Reading a minibinder interface on a DUF1492 protein

The starting design is a helical minibinder of 72 residues that lays its first two helices against a largely helical target, a DUF1492 domain-containing protein from Absicoccus. All structures and binding effects described here come from computation, not measurement.

Target sequence: MDAKEYLRGIRKISYQIKEKREEIATLQAQIEGGSIGFESDGTQSGHTDTERNAHMIMDLTALKDELDHQSDMLILAMEKAIRLIAQMDDPLSQSILRLRYVRFESWESISTDLNYSVRHVHRLHAIALGEFQRILDKM

Starting binder sequence: MKTEGEKVIEEMEIGLRLVKEVDNPEFLELIARRGSKLMKKALKNPENYSDEELERMRKILSEILRIVKEKQ

A model of the two together, with the target as the first chain:
Amino acid sequence: MDAKEYLRGIRKISYQIKEKREEIATLQAQIEGGSIGFESDGTQSGHTDTERNAHMIMDLTALKDELDHQSDMLILAMEKAIRLIAQMDDPLSQSILRLRYVRFESWESISTDLNYSVRHVHRLHAIALGEFQRILDKM
Amino acid sequence: MKTEGEKVIEEMEIGLRLVKEVDNPEFLELIARRGSKLMKKALKNPENYSDEELERMRKILSEILRIVKEKQ
């Protein structure tokens, strides 16, 4: 697997989880705010609010199950990344990868934390990816 | 080779190691949720585990939840 794709995948899953949480929060608010919801658009419903509430609760359960799956993927991927970063020989390379992919810092924040230019941080990051790739290939 | 209890304990220990390394509130909540869900699932069929395995699971979850609360 490509090291850049692996590490960027961790950040991608984290954003997908944030989106899923917002979707869950929206549906939860609809259930709570409209828990006694009445008339649909005029179409006869055989079992009105009870059936509607049951479907919304089922949808909410499915969303929470999806969130749980995404969370498992992220937790396992991050723990593995942390173990692989710990195998790196260069402390500066370790720091760059930890700040970026474990602490989720921006390039600008990393630049400030390490007192390097953003351009220099990007160069150090490329070096760190090379070492991480070698460790990842041994798997 | 591994019992079902040892497998669950290993999955929970992943969460414990990770919760020590991260401070992001969303991740802390995800780790706590996963640990609680693993314990809840185990307690649905406690006869599948030894008393020692169940106590170990409980201790790991307690430590995860303590760290999550401390960081939030």
């Amino acid at each position: 697997m490509d090291a850049k794709e692996y590490l960027r995948g961790i950040r991608k899953i984290s954003y997908q989880i944030k989106e899923k949480r917002e979707e869950i929060a929206t549906l939860q608010a609809q259930i709570e705010g409209g828990s006694i919801g009445f008339e649909s658009d005029g179409t006869q419903s055989g079992h009105t609010d009870t059936e509607r509430n049951a479907h919304m609760i089922m949808d909410l359960t499915a969303l929470k199950d999806e969130l749980d799956h995404q969370s498992d993927m992220l937790i396992l991927a991050m723990e593995k990344a942390i173990r692989l970063i710990a195998q790196m020989d260069d402390p500066l390379s370790q720091s760059i990868l930890r700040l970026r992919y474990v602490r989720f810092e921006s390039w600008e924040s990393i630049s400030t934390d390490l007192n390097y230019s953003v351009r220099h941080v990007h160069r150090l990051h490329a070096i760190a990816l090379g070492e991480f790739q070698r460790i990842l290939d041994k798997m | 080779m591994k019992t079902e209890g040892e497998k669950v304990i290993e999955e929970m220990e992943i969460g414990l190691r990770l919760v020590k390394e991260v401070d992001n509130p969303e991740f802390l909540e995800l780790i706590a949720r996963r640990g609680s869900k693993l314990m809840k699932k185990a307690l649905k069929n406690p006869e599948n585990y030894s008393d020692e395995e169940l106590e170990r699971m409980r201790k790991i979850l307690s430590e995860i939840l303590r760290i999550v609360k401390e960081k939030q």

From the binder's first helix, Ile14 and Leu18 reach the target's Ile75, Leu76, Met78 and Glu79. From its second, Phe27, Leu30 and Ile31 meet the target's Ile17, Arg21, Ser71, Leu74, Ile75 and Met78. Salt bridges surround these contacts, including those from the binder's Arg33, Arg34 and Lys37 to the target's Asp68 and Asp72. Each candidate is made from the best design so far and compared with it, and every replacement is in the binder.

We begin with E29M. The binder's Glu29, in the second helix, forms a salt bridge with the target's Arg21. The replacement is predicted to impair binding. Methionine still lies against Arg21 but cannot pair with its charge, which probably explains the loss, so Glu29 stays.

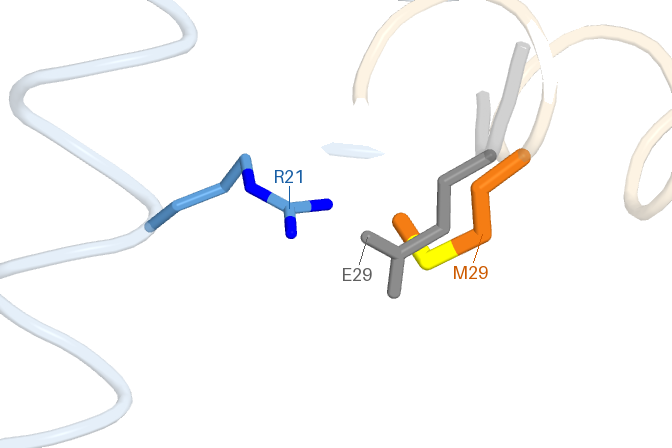
E29M beside the target's Arg21, with the old side chain in gray, the new one in orange and target residues in blue. In every panel, a dashed line is a polar contact in that particular model; a bond that most other predictions lack is treated as absent in the text.

E26D/K37P alters both ends of the second helix, where the binder's Glu26 has a backbone hydrogen bond with the target's Arg21, and Lys37 a salt bridge with the target's Asp68. This candidate comes out far behind in the prediction and cannot be placed reliably on the target. Proline is the natural suspect, since it removes a charge and disrupts helices, but the pair does not separate the two effects.

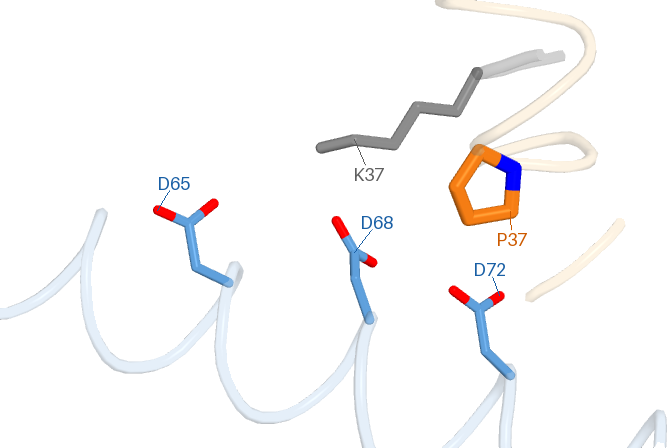
K37P, with the variant laid onto the earlier design's pose, near the target's Asp65, Asp68 and Asp72.

E63K reverses a charge in the third helix, where Glu63 has no lasting contact with the target. Predicted binding is about the same. Lysine finds no partner either, and the replacement is not kept.

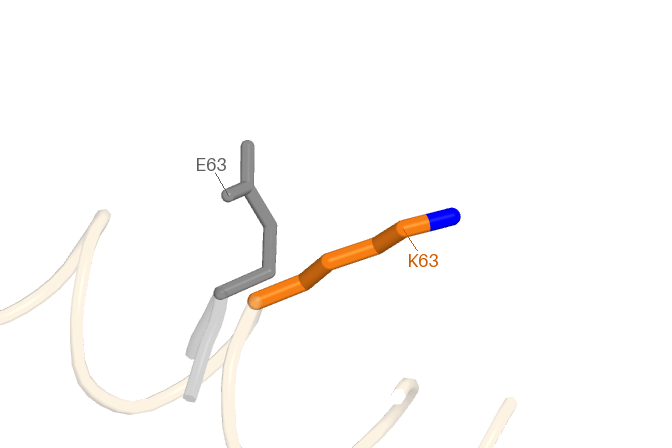
E63K, with no target residue near enough to be drawn.

R34A shortens a second-helix arginine that pairs with the target's Asp72 and rests against its Ile75. This is predicted to weaken binding greatly. Alanine hardly reaches either residue, and although the binder's Lys37 picks up Asp72, that seems a poor substitute. Arginine probably serves twice here, through its charged tip and its long hydrocarbon stem.

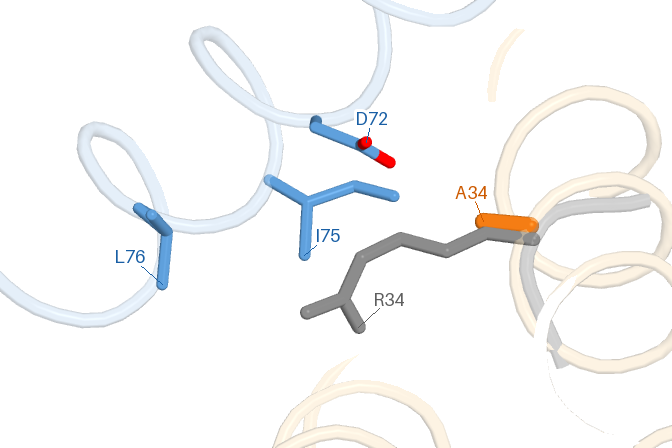
R34A with the target's Asp72, Ile75 and Leu76.

D51E lengthens an acidic side chain in the third helix that makes no regular contact with the target. The candidate comes out ahead in the prediction and becomes the best design so far. Glu51 also stays clear of the target, while the binder's Arg17 now nestles against the target's Glu79. Glutamate suits helices better than aspartate does, but the contacts do not really explain the gain.

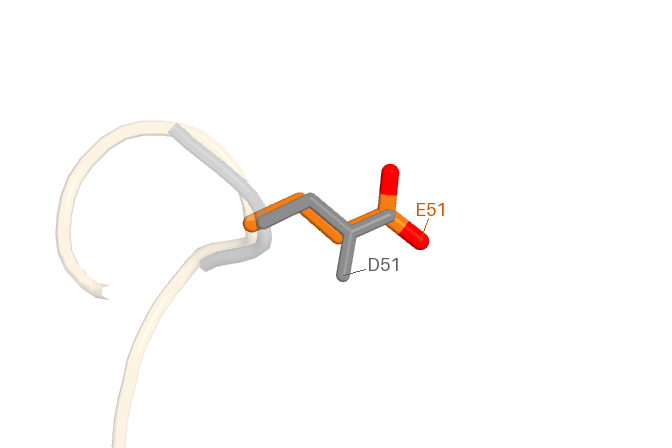
D51E, with no target residue in drawing range.

In E11I/I31T, the first-helix Glu11 only grazes the target's Leu76, while the second-helix Ile31 sits against the target's Ile75. The pair is predicted to improve binding, and both replacements are carried forward. Ile11 now covers the target's Asp72, Ile75 and Leu76, whereas Thr31 keeps only a faint touch on Ile75. Elsewhere, the binder's Ile14 shifts from Leu76 to Ile75, and its Glu26 gains a salt bridge with the target's Lys18. Trading an acid for a hydrophobic group beside Asp72 plausibly helps, though neither replacement is tested alone.

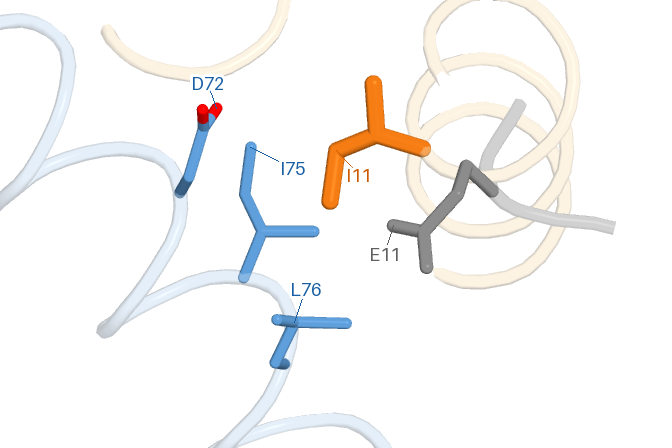
E11I against the target's Asp72, Ile75 and Leu76.

E21N removes a charge from the first helix, where Glu21 now just brushes the target's Ile82. The prediction is essentially unchanged. Asparagine settles against Ile82, but gains and losses among neighboring contacts appear to cancel, and Glu21 remains.

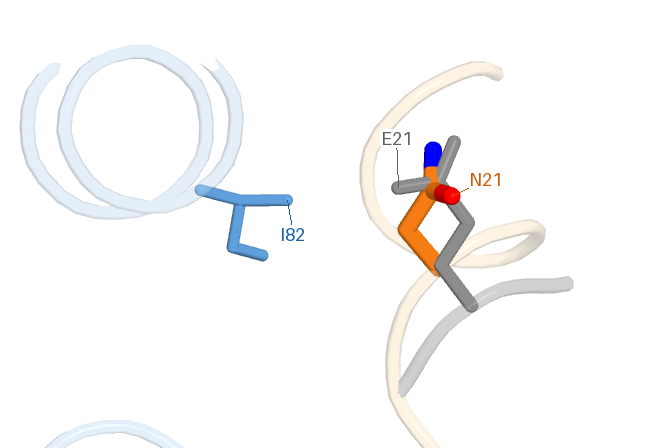
E21N next to the target's Ile82.

L18I/E26K involves both interface helices. The binder's Leu18 contacts the target's Ile75, Met78 and Glu79, and its Glu26 pairs with the target's Lys18. Together the replacements are predicted to weaken binding, so both are dropped. Ile18 loses Met78, and Lys26 has no stable partner. Either change could be responsible.

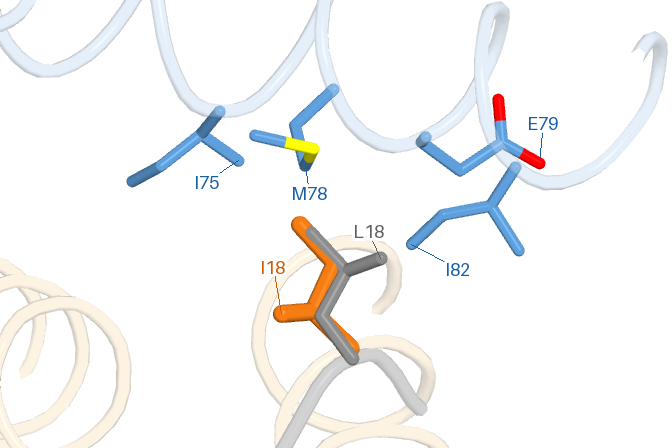
L18I, from L18I/E26K, among the target's Ile75, Met78, Glu79 and Ile82.

E26D on its own shortens the acid that pairs with the target's Lys18. The candidate comes out level in the prediction and is not adopted. Aspartate loses the salt bridge, which suggests that this pairing contributes little. It also points toward proline as the trouble in E26D/K37P, although that candidate had a different parent.

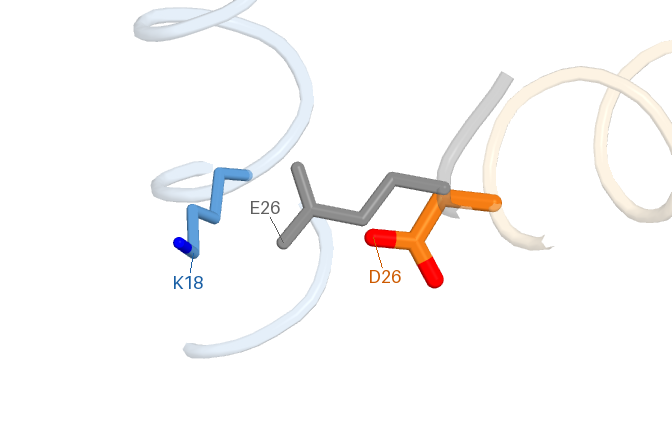
E26D near the target's Lys18.

L18I is now tried alone, at the leucine touching the target's Ile75, Met78 and Glu79. It is predicted to impair binding, and Leu18 stays. Isoleucine reaches all the same residues, so the contacts give no explanation. Its branch near the backbone may fit this surface, or the helix, less well. Either way, L18I could account for the setback with L18I/E26K.

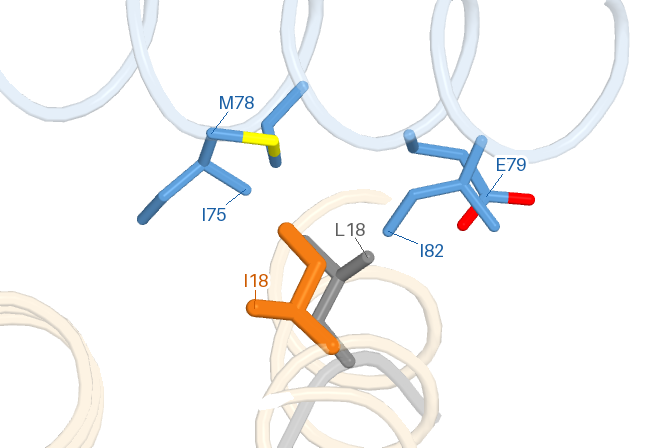
L18I alone, facing the target's Ile75, Met78, Glu79 and Ile82.

N24A trims the loop between the first two helices, where Asn24 lightly touches the target's Arg103 and Phe104. Predicted binding hardly moves. Alanine retains a glancing contact with Phe104, so the amide seems dispensable, but the replacement is not kept.

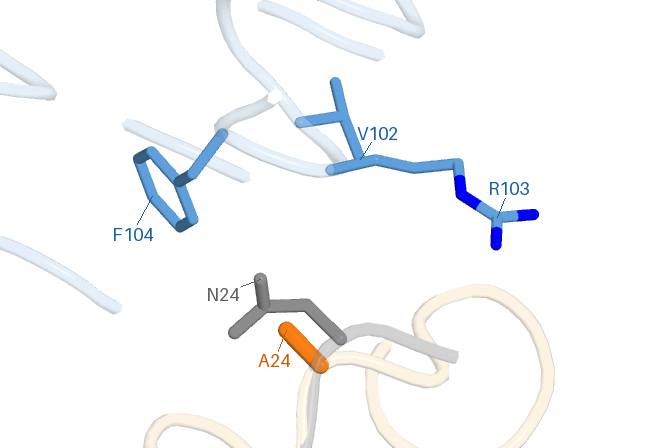
N24A beside the target's Val102, Arg103 and Phe104.

N24Q instead lengthens that asparagine, with its light hold on Arg103 and Phe104. This candidate ties with the best design so far in the prediction. Glutamine rests more fully on the target's Phe104, showing that an added contact need not bring a gain. Asn24 remains.

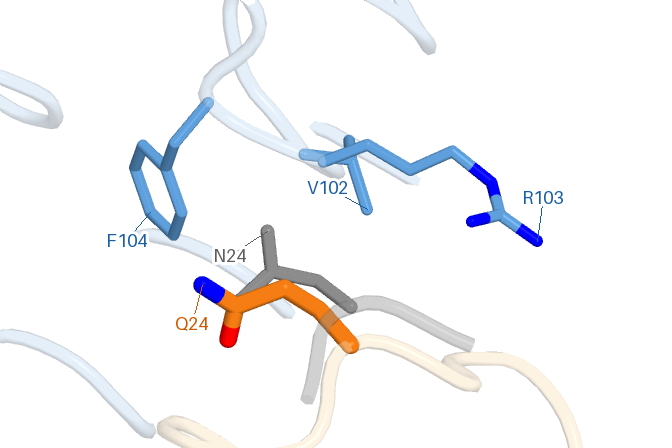
N24Q beside the target's Val102, Arg103 and Phe104.

R34E reverses the charge of the binder's Arg34, which by now bridges the target's Asp68 and Asp72 and touches its Ser71. Binding is predicted to be much weaker, and no dependable arrangement of the complex emerges. Glutamate would presumably be repelled by the aspartates. Taken with R34A, this argues for a long, positive side chain here.

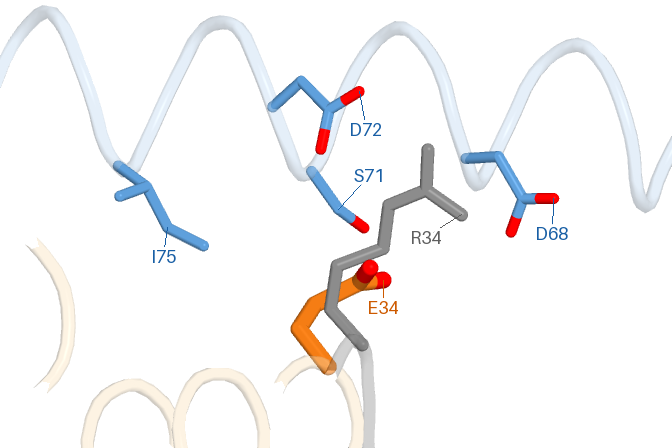
R34E with the target's Asp68, Ser71, Asp72 and Ile75.

R17E makes the same reversal in the first helix, where Arg17 forms a salt bridge with the target's Glu79. The candidate falls behind in the prediction. Glu17 sits close to Glu79, so an attraction has probably become a repulsion, and the arginine is retained.

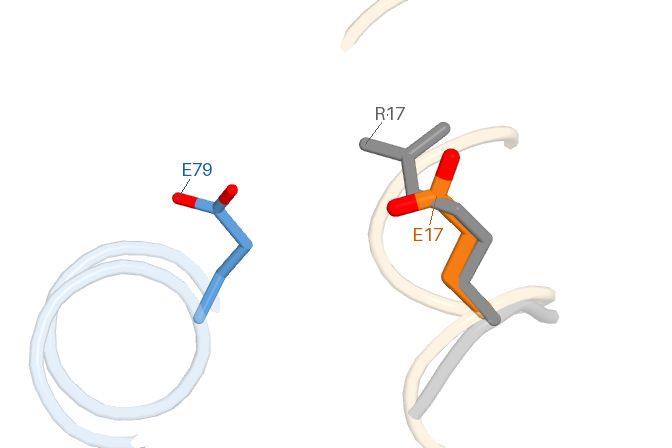
R17E facing the target's Glu79.

I14E puts an acid in place of the first-helix isoleucine that lies against the target's Ile75 and Glu79. It is predicted to impair binding severely, leaving the binder's position uncertain. The likely cost is burying a charge against a hydrophobic side chain, with another acid next door.

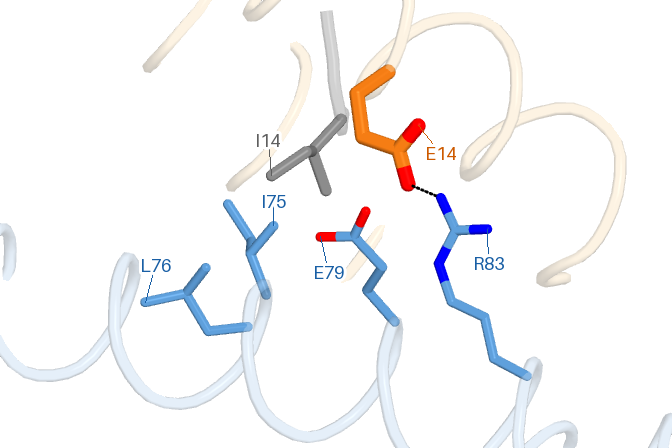
I14E among the target's Ile75, Leu76, Glu79 and Arg83.

I11V takes one carbon from the binder's Ile11, which covers the target's Asp72, Ile75 and Leu76. The candidate comes out behind in the prediction, and Ile11 stays. Valine loses Leu76 and only skims the others, suggesting that this site needs reach as well as hydrophobicity.

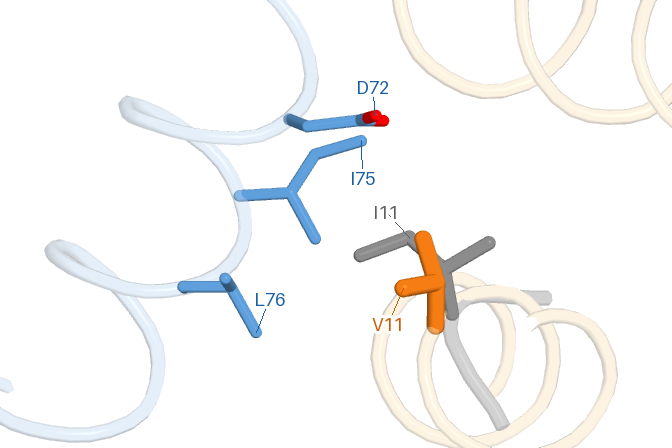
I11V with the target's Asp72, Ile75 and Leu76.

F27I exchanges an aromatic ring for a branched chain early in the second helix, where Phe27 contacts the target's Leu74, Ile75 and Met78. It is predicted to strengthen binding greatly and is kept. Ile27 holds Leu74 and Met78, gives up Ile75 and gains the target's Phe104. Meanwhile the binder's Ile14, Arg17 and Glu21 settle against the target's Leu76, Glu79 and Ile82, respectively. The smaller side chain may let the first helix seat more closely.

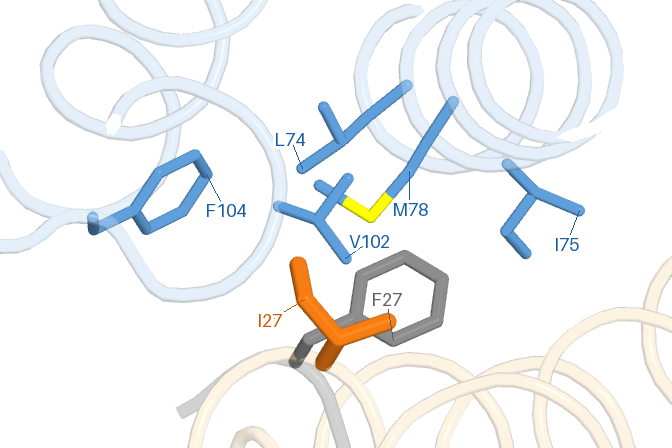
F27I among the target's Leu74, Ile75, Met78, Val102 and Phe104.

The best design overall carries E11I/F27I/I31T/D51E. It comes out far ahead of the start in the prediction, with a confidently modelled interface.

Final binder sequence: MKTEGEKVIEIMEIGLRLVKEVDNPEILELTARRGSKLMKKALKNPENYSEEELERMRKILSEILRIVKEKQ

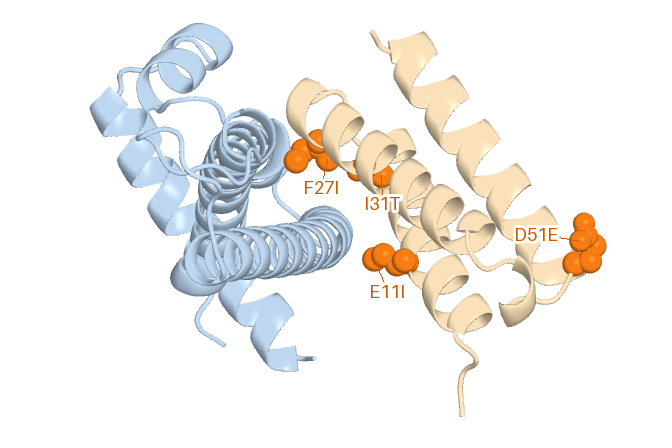
The final complex, with the target in pale blue, the binder in pale orange and the side chains that differ from the start as orange spheres.

For this target, the predictions favor aliphatic side chains over the patch formed by its Leu74, Ile75, Leu76 and Met78. The binder's Ile11, Ile14, Leu18 and Ile27 carry that surface, with Leu30 alongside. Shape matters: isoleucine is preferred to valine at position 11 and to phenylalanine at 27, while leucine is preferred to isoleucine at 18.

Around the patch, the predictions favor complementary charges, above all the binder's Arg34 facing the target's Asp68 and Asp72, and also its Arg17 facing Glu79. Glutamate does better than methionine at binder position 29, near the target's Arg21. Binder positions 21, 24 and 63 tolerate the replacements tried, and 26 accepts aspartate. The changes to avoid are acids at 14, 17 or 34, a short side chain at 34, and probably proline within the second helix.